Scientist: The target is an integration host factor-like helix-two turn-helix domain-containing protein, with this sequence: MSLKPLTDSERTLAREKATAARTVRAELKSRLKSGDITVGEVINGHSSEEAIGRLRVLDLLKALPGVGEKRAAGIMDAVGIASTRRVRGLGIHQRRALVEHLRHHSANSRP

The starting design is an 81-residue minibinder: MTRAERRAVNAREIAYSRPAIRGQKRLIREARRMIRELKRTGGPNARERIRKLRAAIREAKFLLRHFKDEFSWSIEQYRAQ

The predicted pose of the binder on its target:
Amino acid sequence: MSLKPLTDSERTLAREKATAARTVRAELKSRLKSGDITVGEVINGHSSEEAIGRLRVLDLLKALPGVGEKRAAGIMDAVGIASTRRVRGLGIHQRRALVEHLRHHSANSRP
Amino acid sequence: MTRAERRAVNAREIAYSRPAIRGQKRLIREARRMIRELKRTGGPNARERIRKLRAAIREAKFLLRHFKDEFSWSIEQYRAQ
């Protein structure tokens, strides 16, 4: 199927979408860092939001204080979540397991 | 939404993302070439023109990352359907 180049309007809309997504994700990451929102609240309450649902679980976890690349990957491996998994792609059992794991093993989890 | 409808939406998203990615890559390449030429030759307003081209590259890289993520998302959704 033949595809057209982006029009000026389509390019402008794409720019606006990209900026909105970046803003939503930056605000979310700030709230995770400060503890104003938990990973559980994000994955259970906000996974249907486009910017949040498309976010990689690895990137979500790295927003937690004290959690870098290695620690985030270790958490995902321990819970059985594929390294490329996105927030919306988490099944109900994986969501429960991730929240439980963070409660027991992360200094930044809430009991 | 039906499976067929979801596949059609994802195919349309892929169709938009692919040329957007190519366009940003081309913009970056062309802007980098222009900066090299301006550094080599100078000329009127070279410093200001280079500054504007660097800003355009930063924005293009931002959009490129976003379009690549949209593309990979749409591919994943298409394959899951």

Where do they meet?

Colleague: The binder's second helix lies against a target helix bearing Ala14, Arg15, Ala18 and Arg22, and reaches a basic cluster of target Arg54, Arg56, Arg86 and Arg88. Its first helix sits near target Glu10 and the N-terminal loop. All structures and binding effects here are computed rather than measured, so they may be mistaken.

Scientist: What does the first trial give, with leucine in place of Tyr16 on the binder's first helix?

Colleague: The swap is computed to be neutral, so the start remains the working design. Tyrosine rests against target Glu10, while leucine finds no lasting partner. That suggests the tyrosine's contact is worth little.

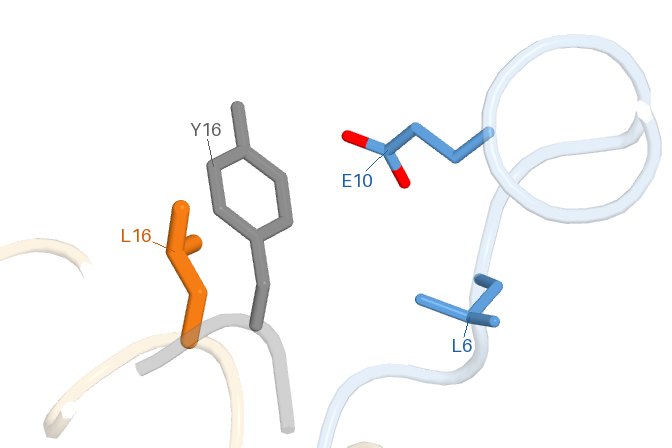
Leucine in place of Tyr16, with the old side chain gray, the new one orange, and target Leu6 and Glu10 blue. Here and below, any dashes link polar atoms that lie close in one sampled model; the description keeps to bonds found in a majority of the models.

Scientist: And phenylalanine in place of Tyr16?

Colleague: That is predicted to stabilize the complex, and it enters the working design. The ring still meets target Glu10 and now also lies against Leu6. Shedding the hydroxyl probably makes it a better neighbor for that nonpolar side chain.

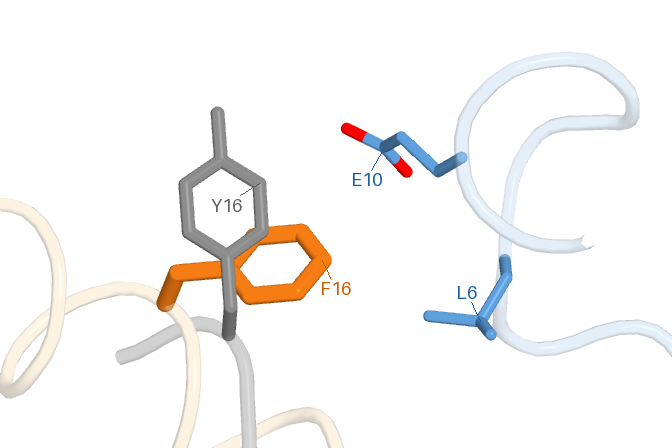
Phenylalanine in place of Tyr16, with target Leu6 and Glu10.

Scientist: What about aspartate in place of the new Phe16?

Colleague: It is expected to hurt, so phenylalanine stays. The binder can no longer be placed reliably, leaving the new contacts unknown. Plausibly, a short, charged side chain covers target Leu6 poorly and is repelled by Glu10.

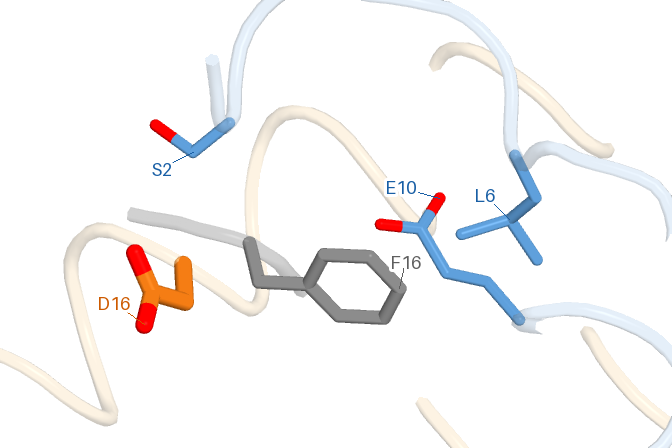
Aspartate in place of Phe16, with target Ser2, Leu6 and Glu10.

Scientist: A turn further along that helix, how does glutamate in place of Ala20 fare?

Colleague: No real change is predicted, and alanine is kept. Alanine only grazes target Leu6, whereas glutamate forms a salt bridge with target Arg15. The binder also shifts: among other changes, its Glu59 trades target Arg15 for Arg22, and its Phe16 leaves target Glu10. Gains and losses seem to cancel.

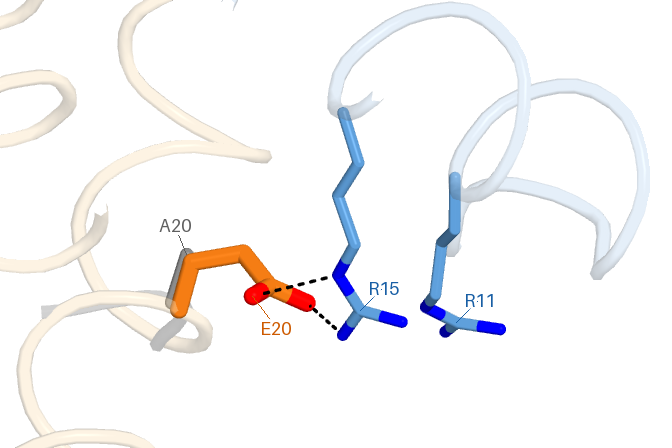
Glutamate in place of Ala20, with target Arg11 and Arg15 and the old binder laid onto the new pose.

Scientist: On the binder's second helix, what comes of aspartate in place of Glu70?

Colleague: This swap is computed to be unfavorable and is dropped. In the working design, Glu70 pairs with target Arg54, though close to the like charge of target Glu50. Aspartate keeps the pairing, but binder Asp69 loses its bridge to target Arg25. The shorter side chain may maintain its own bridge at a neighbor's expense.

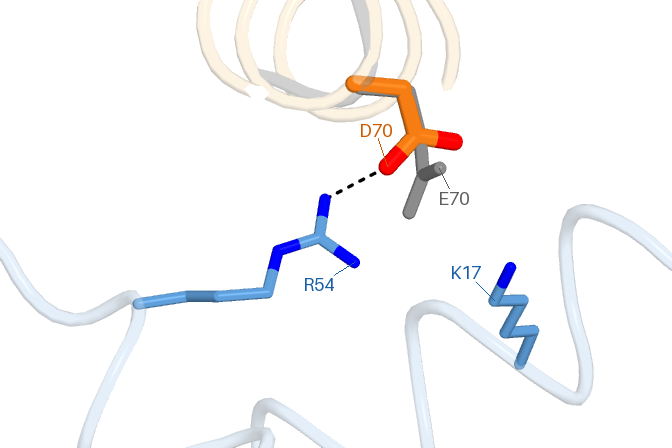
Aspartate in place of Glu70, with target Lys17 and Arg54.

Scientist: And serine in place of Phe62, on the same helix?

Colleague: Serine is predicted to destabilize the complex, so Phe62 remains. The ring lies over target Ala18 and Arg22, and without it the binder's position becomes uncertain. A small polar group presumably cannot cover the alanine and the arginine's hydrocarbon stem.

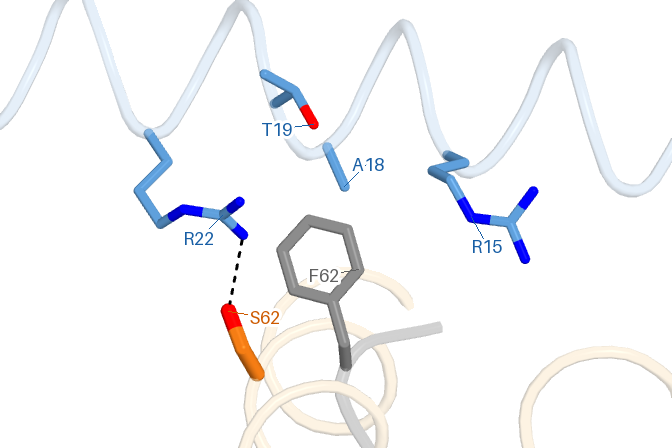
Serine in place of Phe62, with target Arg15, Ala18, Thr19 and Arg22.

Scientist: What happens with proline in place of Arg65, also in the second helix?

Colleague: It is expected to help greatly, and the working design takes it up. Arg65 holds a positive charge near target Arg22, which proline merely brushes. Binder Phe62 gains packing against target Arg15 and a backbone hydrogen bond to Arg22. Relief of repulsion is a likely reason, though this trial cannot separate that from proline's effect on the backbone, which usually strains a helix.

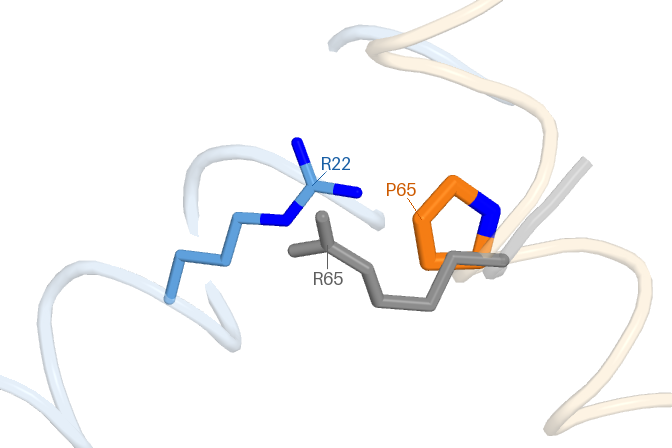
Proline in place of Arg65, with target Arg22.

Scientist: With that proline present, what about threonine in place of Phe62?

Colleague: The swap is computed to be strongly unfavorable and is set aside. The ring now spans target Arg15, Ala18, Thr19 and Arg22, while threonine yields no trustworthy arrangement. Like serine, it is probably too small and polar for this surface.

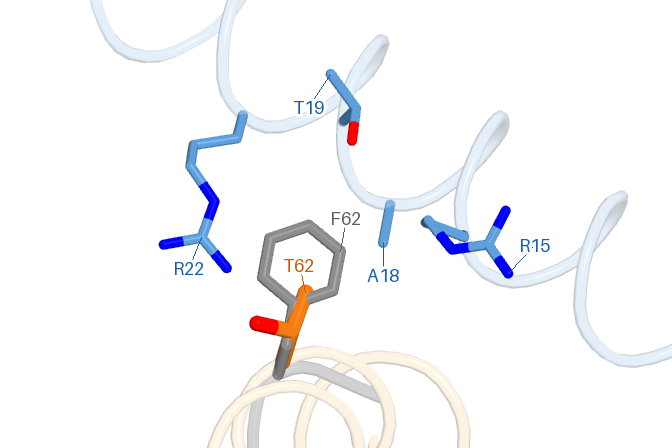
Threonine in place of Phe62, with target Arg15, Ala18, Thr19 and Arg22.

Scientist: Back on the first helix, how does histidine in place of Phe16 do?

Colleague: It is predicted to destabilize the complex, so Phe16 is retained. Histidine loses target Leu6 and scarcely reaches Glu10, and binder Glu70 gives up its bridge to target Arg54. Taken with tyrosine, leucine and aspartate, this suggests the position prefers a ring that is both large and nonpolar.

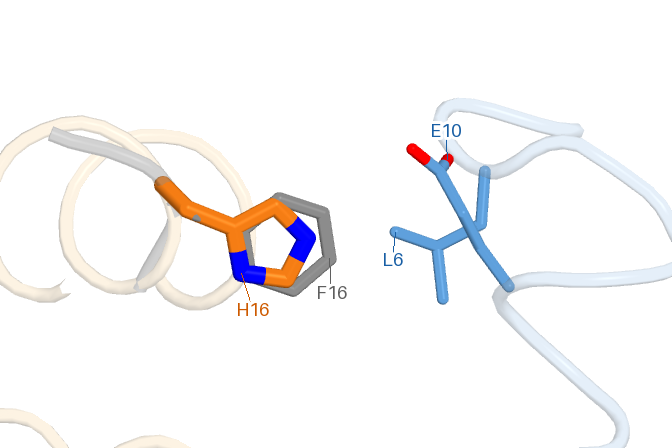
Histidine in place of Phe16, with target Leu6 and Glu10.

Scientist: And aspartate in place of Glu59, on the second helix?

Colleague: That is expected to make little difference, and glutamate stays. Either acid forms a salt bridge with target Arg15, perhaps because the flexible arginine can accommodate both lengths.

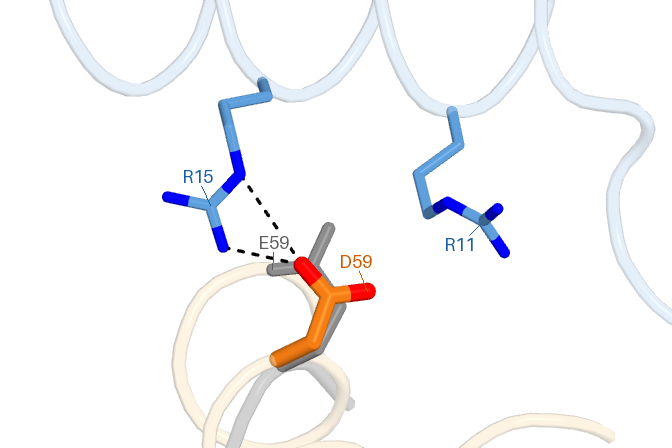
Aspartate in place of Glu59, with target Arg11 and Arg15.

Scientist: Further along that helix, what does glutamine in place of Trp73 do?

Colleague: It is predicted to destabilize the complex severely, so tryptophan is kept. Trp73 packs against target Arg54, Arg86 and Arg88, whereas the glutamine variant has no dependable placement. A broad aromatic face suits arginine stems and their flat, charged ends, and glutamine likely cannot replace it.

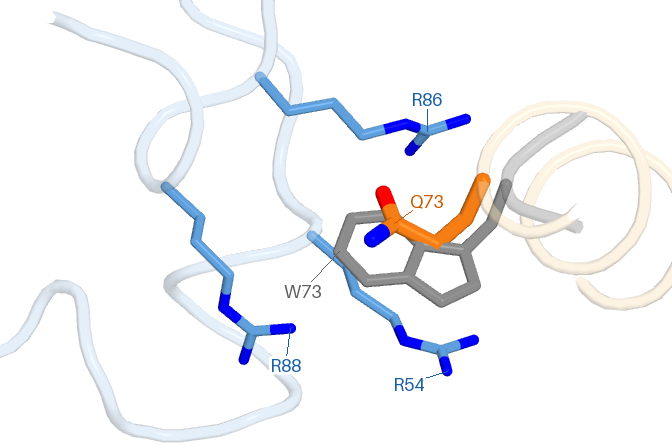
Glutamine in place of Trp73, with target Arg54, Arg86 and Arg88.

Scientist: How about arginine in place of Pro19, in the first helix?

Colleague: This one is computed to be favorable and joins the working design. Proline lightly touches target Pro5, and arginine has no consistent partner, so direct contacts don't explain the gain. Elsewhere, binder Leu27 settles onto target Pro5, and binder Asp69 switches from target Arg25 to Arg54. Removing the proline may let the helix sit better.

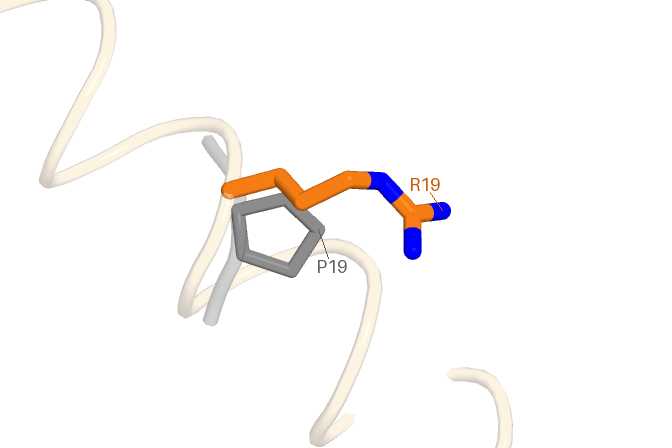
Arginine in place of Pro19, with no target residue near enough to be drawn.

Scientist: Near the binder's C-terminus, what about leucine in place of Glu76?

Colleague: Leucine is expected to hurt and is not carried forward. Glutamate bridges to target Arg56 and Arg86 and packs against the latter, while leucine only skims Arg86. Binder Asp69 also moves back from target Arg54 to Arg25. Losing an acid beside this basic cluster is the probable cost.

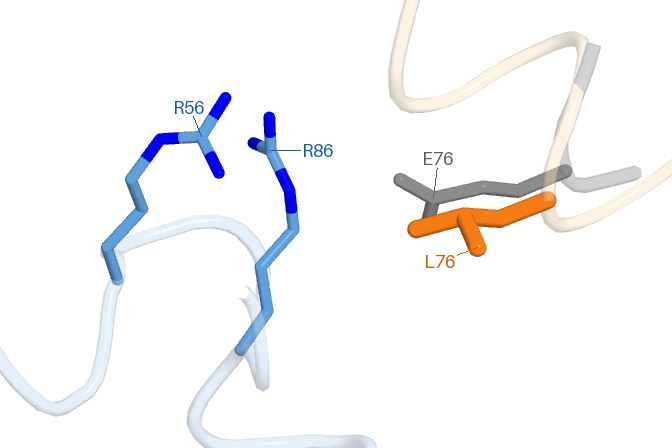
Leucine in place of Glu76, with target Arg56 and Arg86.

Scientist: And valine in place of Leu27, on the first helix?

Colleague: It is computed to be about even, so the working design keeps leucine. Valine holds the contact with target Pro5 and adds target Leu3. Either aliphatic side chain seems adequate, and an extra contact need not bring a benefit.

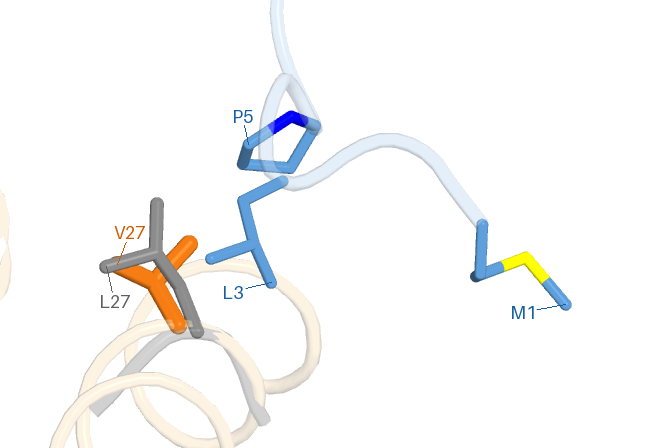
Valine in place of Leu27, with target Met1, Leu3 and Pro5.

Scientist: What does the trial with methionine in place of Ala20 show?

Colleague: The swap is expected to hurt badly, and alanine stays. Methionine packs against target Leu6, which alanine hardly reaches, but binder Phe16 loses target Leu6 and Glu10, and binder Leu27 loses target Pro5. The longer side chain appears to crowd out its neighbors.

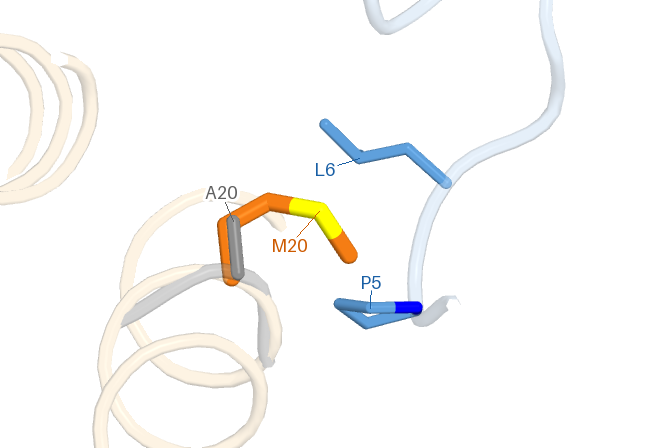
Methionine in place of Ala20, with target Pro5 and Leu6.

Scientist: And tyrosine in place of Ala20?

Colleague: Tyrosine is computed to be unfavorable, though less so than methionine, and is left out. It too rests on target Leu6, and binder Glu59 gains a bridge to target Arg11. However, binder Phe16, Leu27 and Phe62 come away from target Glu10, Pro5 and Ala18, respectively. Every larger residue tried here disturbs existing packing, and perhaps only glutamate gains enough in salt bridges to compensate.

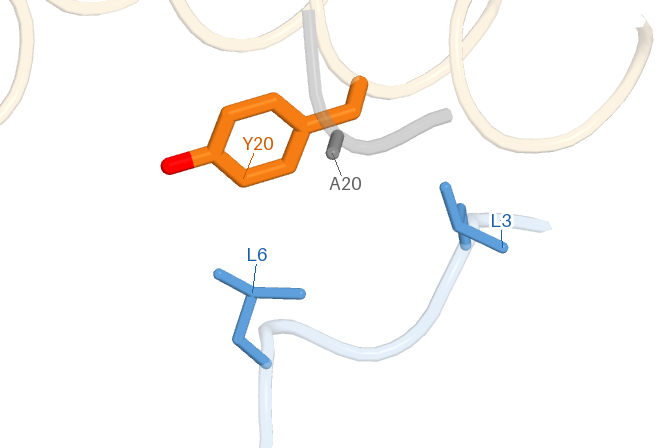
Tyrosine in place of Ala20, with target Leu3 and Leu6.

Scientist: On the second helix, what follows from leucine in place of His66?

Colleague: It is predicted to destabilize the complex greatly, so histidine remains. Both side chains lie against target Ala14, Lys17 and Ala18. Binder Glu70 gains a bridge to target Lys17, while binder Phe62 loses its backbone hydrogen bond to target Arg22. That loss may contribute, but the contacts don't fully account for so large an effect.

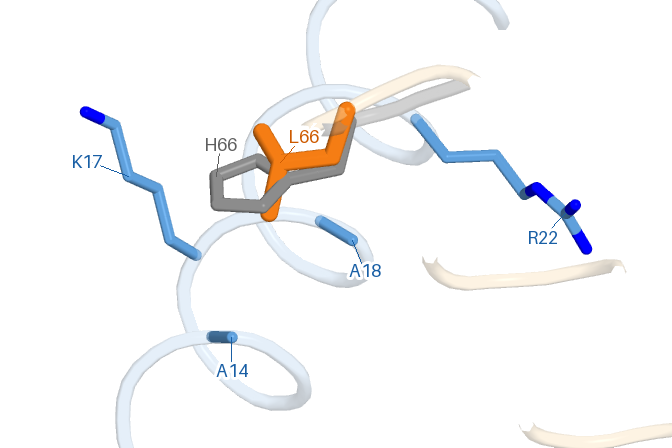
Leucine in place of His66, with target Ala14, Lys17, Ala18 and Arg22.

Scientist: Which design ranks best overall?

Colleague: The one with phenylalanine in place of Tyr16, arginine in place of Pro19 and proline in place of Arg65. It is computed to be far more favorable than the start, with a confidently modelled interface. Its sequence is: MTRAERRAVNAREIAFSRRAIRGQKRLIREARRMIRELKRTGGPNARERIRKLRAAIREAKFLLPHFKDEFSWSIEQYRAQ

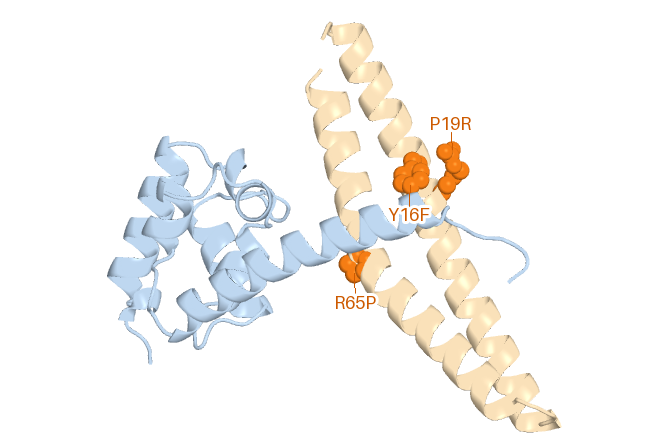
The whole final complex, with the target pale blue, the binder pale orange, and side chains that differ from the start as orange spheres.

Scientist: So what does this target want from a binder?

Colleague: The predictions favor aromatic rings supported by acids. Binder Phe62 covers the target helix around Ala18, Trp73 lies on the arginine cluster, and Phe16 meets target Leu6 and Glu10. Histidine is preferred to leucine at binder position 66. Binder Leu63 and Phe67 add nonpolar packing, though no swap tests them.

The binder's Glu59, Asp69, Glu70 and Glu76 pair with target arginines. Either acid serves at 59, while 70 does better with the longer glutamate. On the first helix, the predictions favor a small residue at 20 and arginine over proline at 19, and accept leucine or valine at 27.

They argue against small or polar replacements for the rings at 16, 62 and 73, bulky hydrophobic residues at 20, and losing the acid at 76. They also disfavor arginine at 65, beside target Arg22, where proline is expected to serve much better.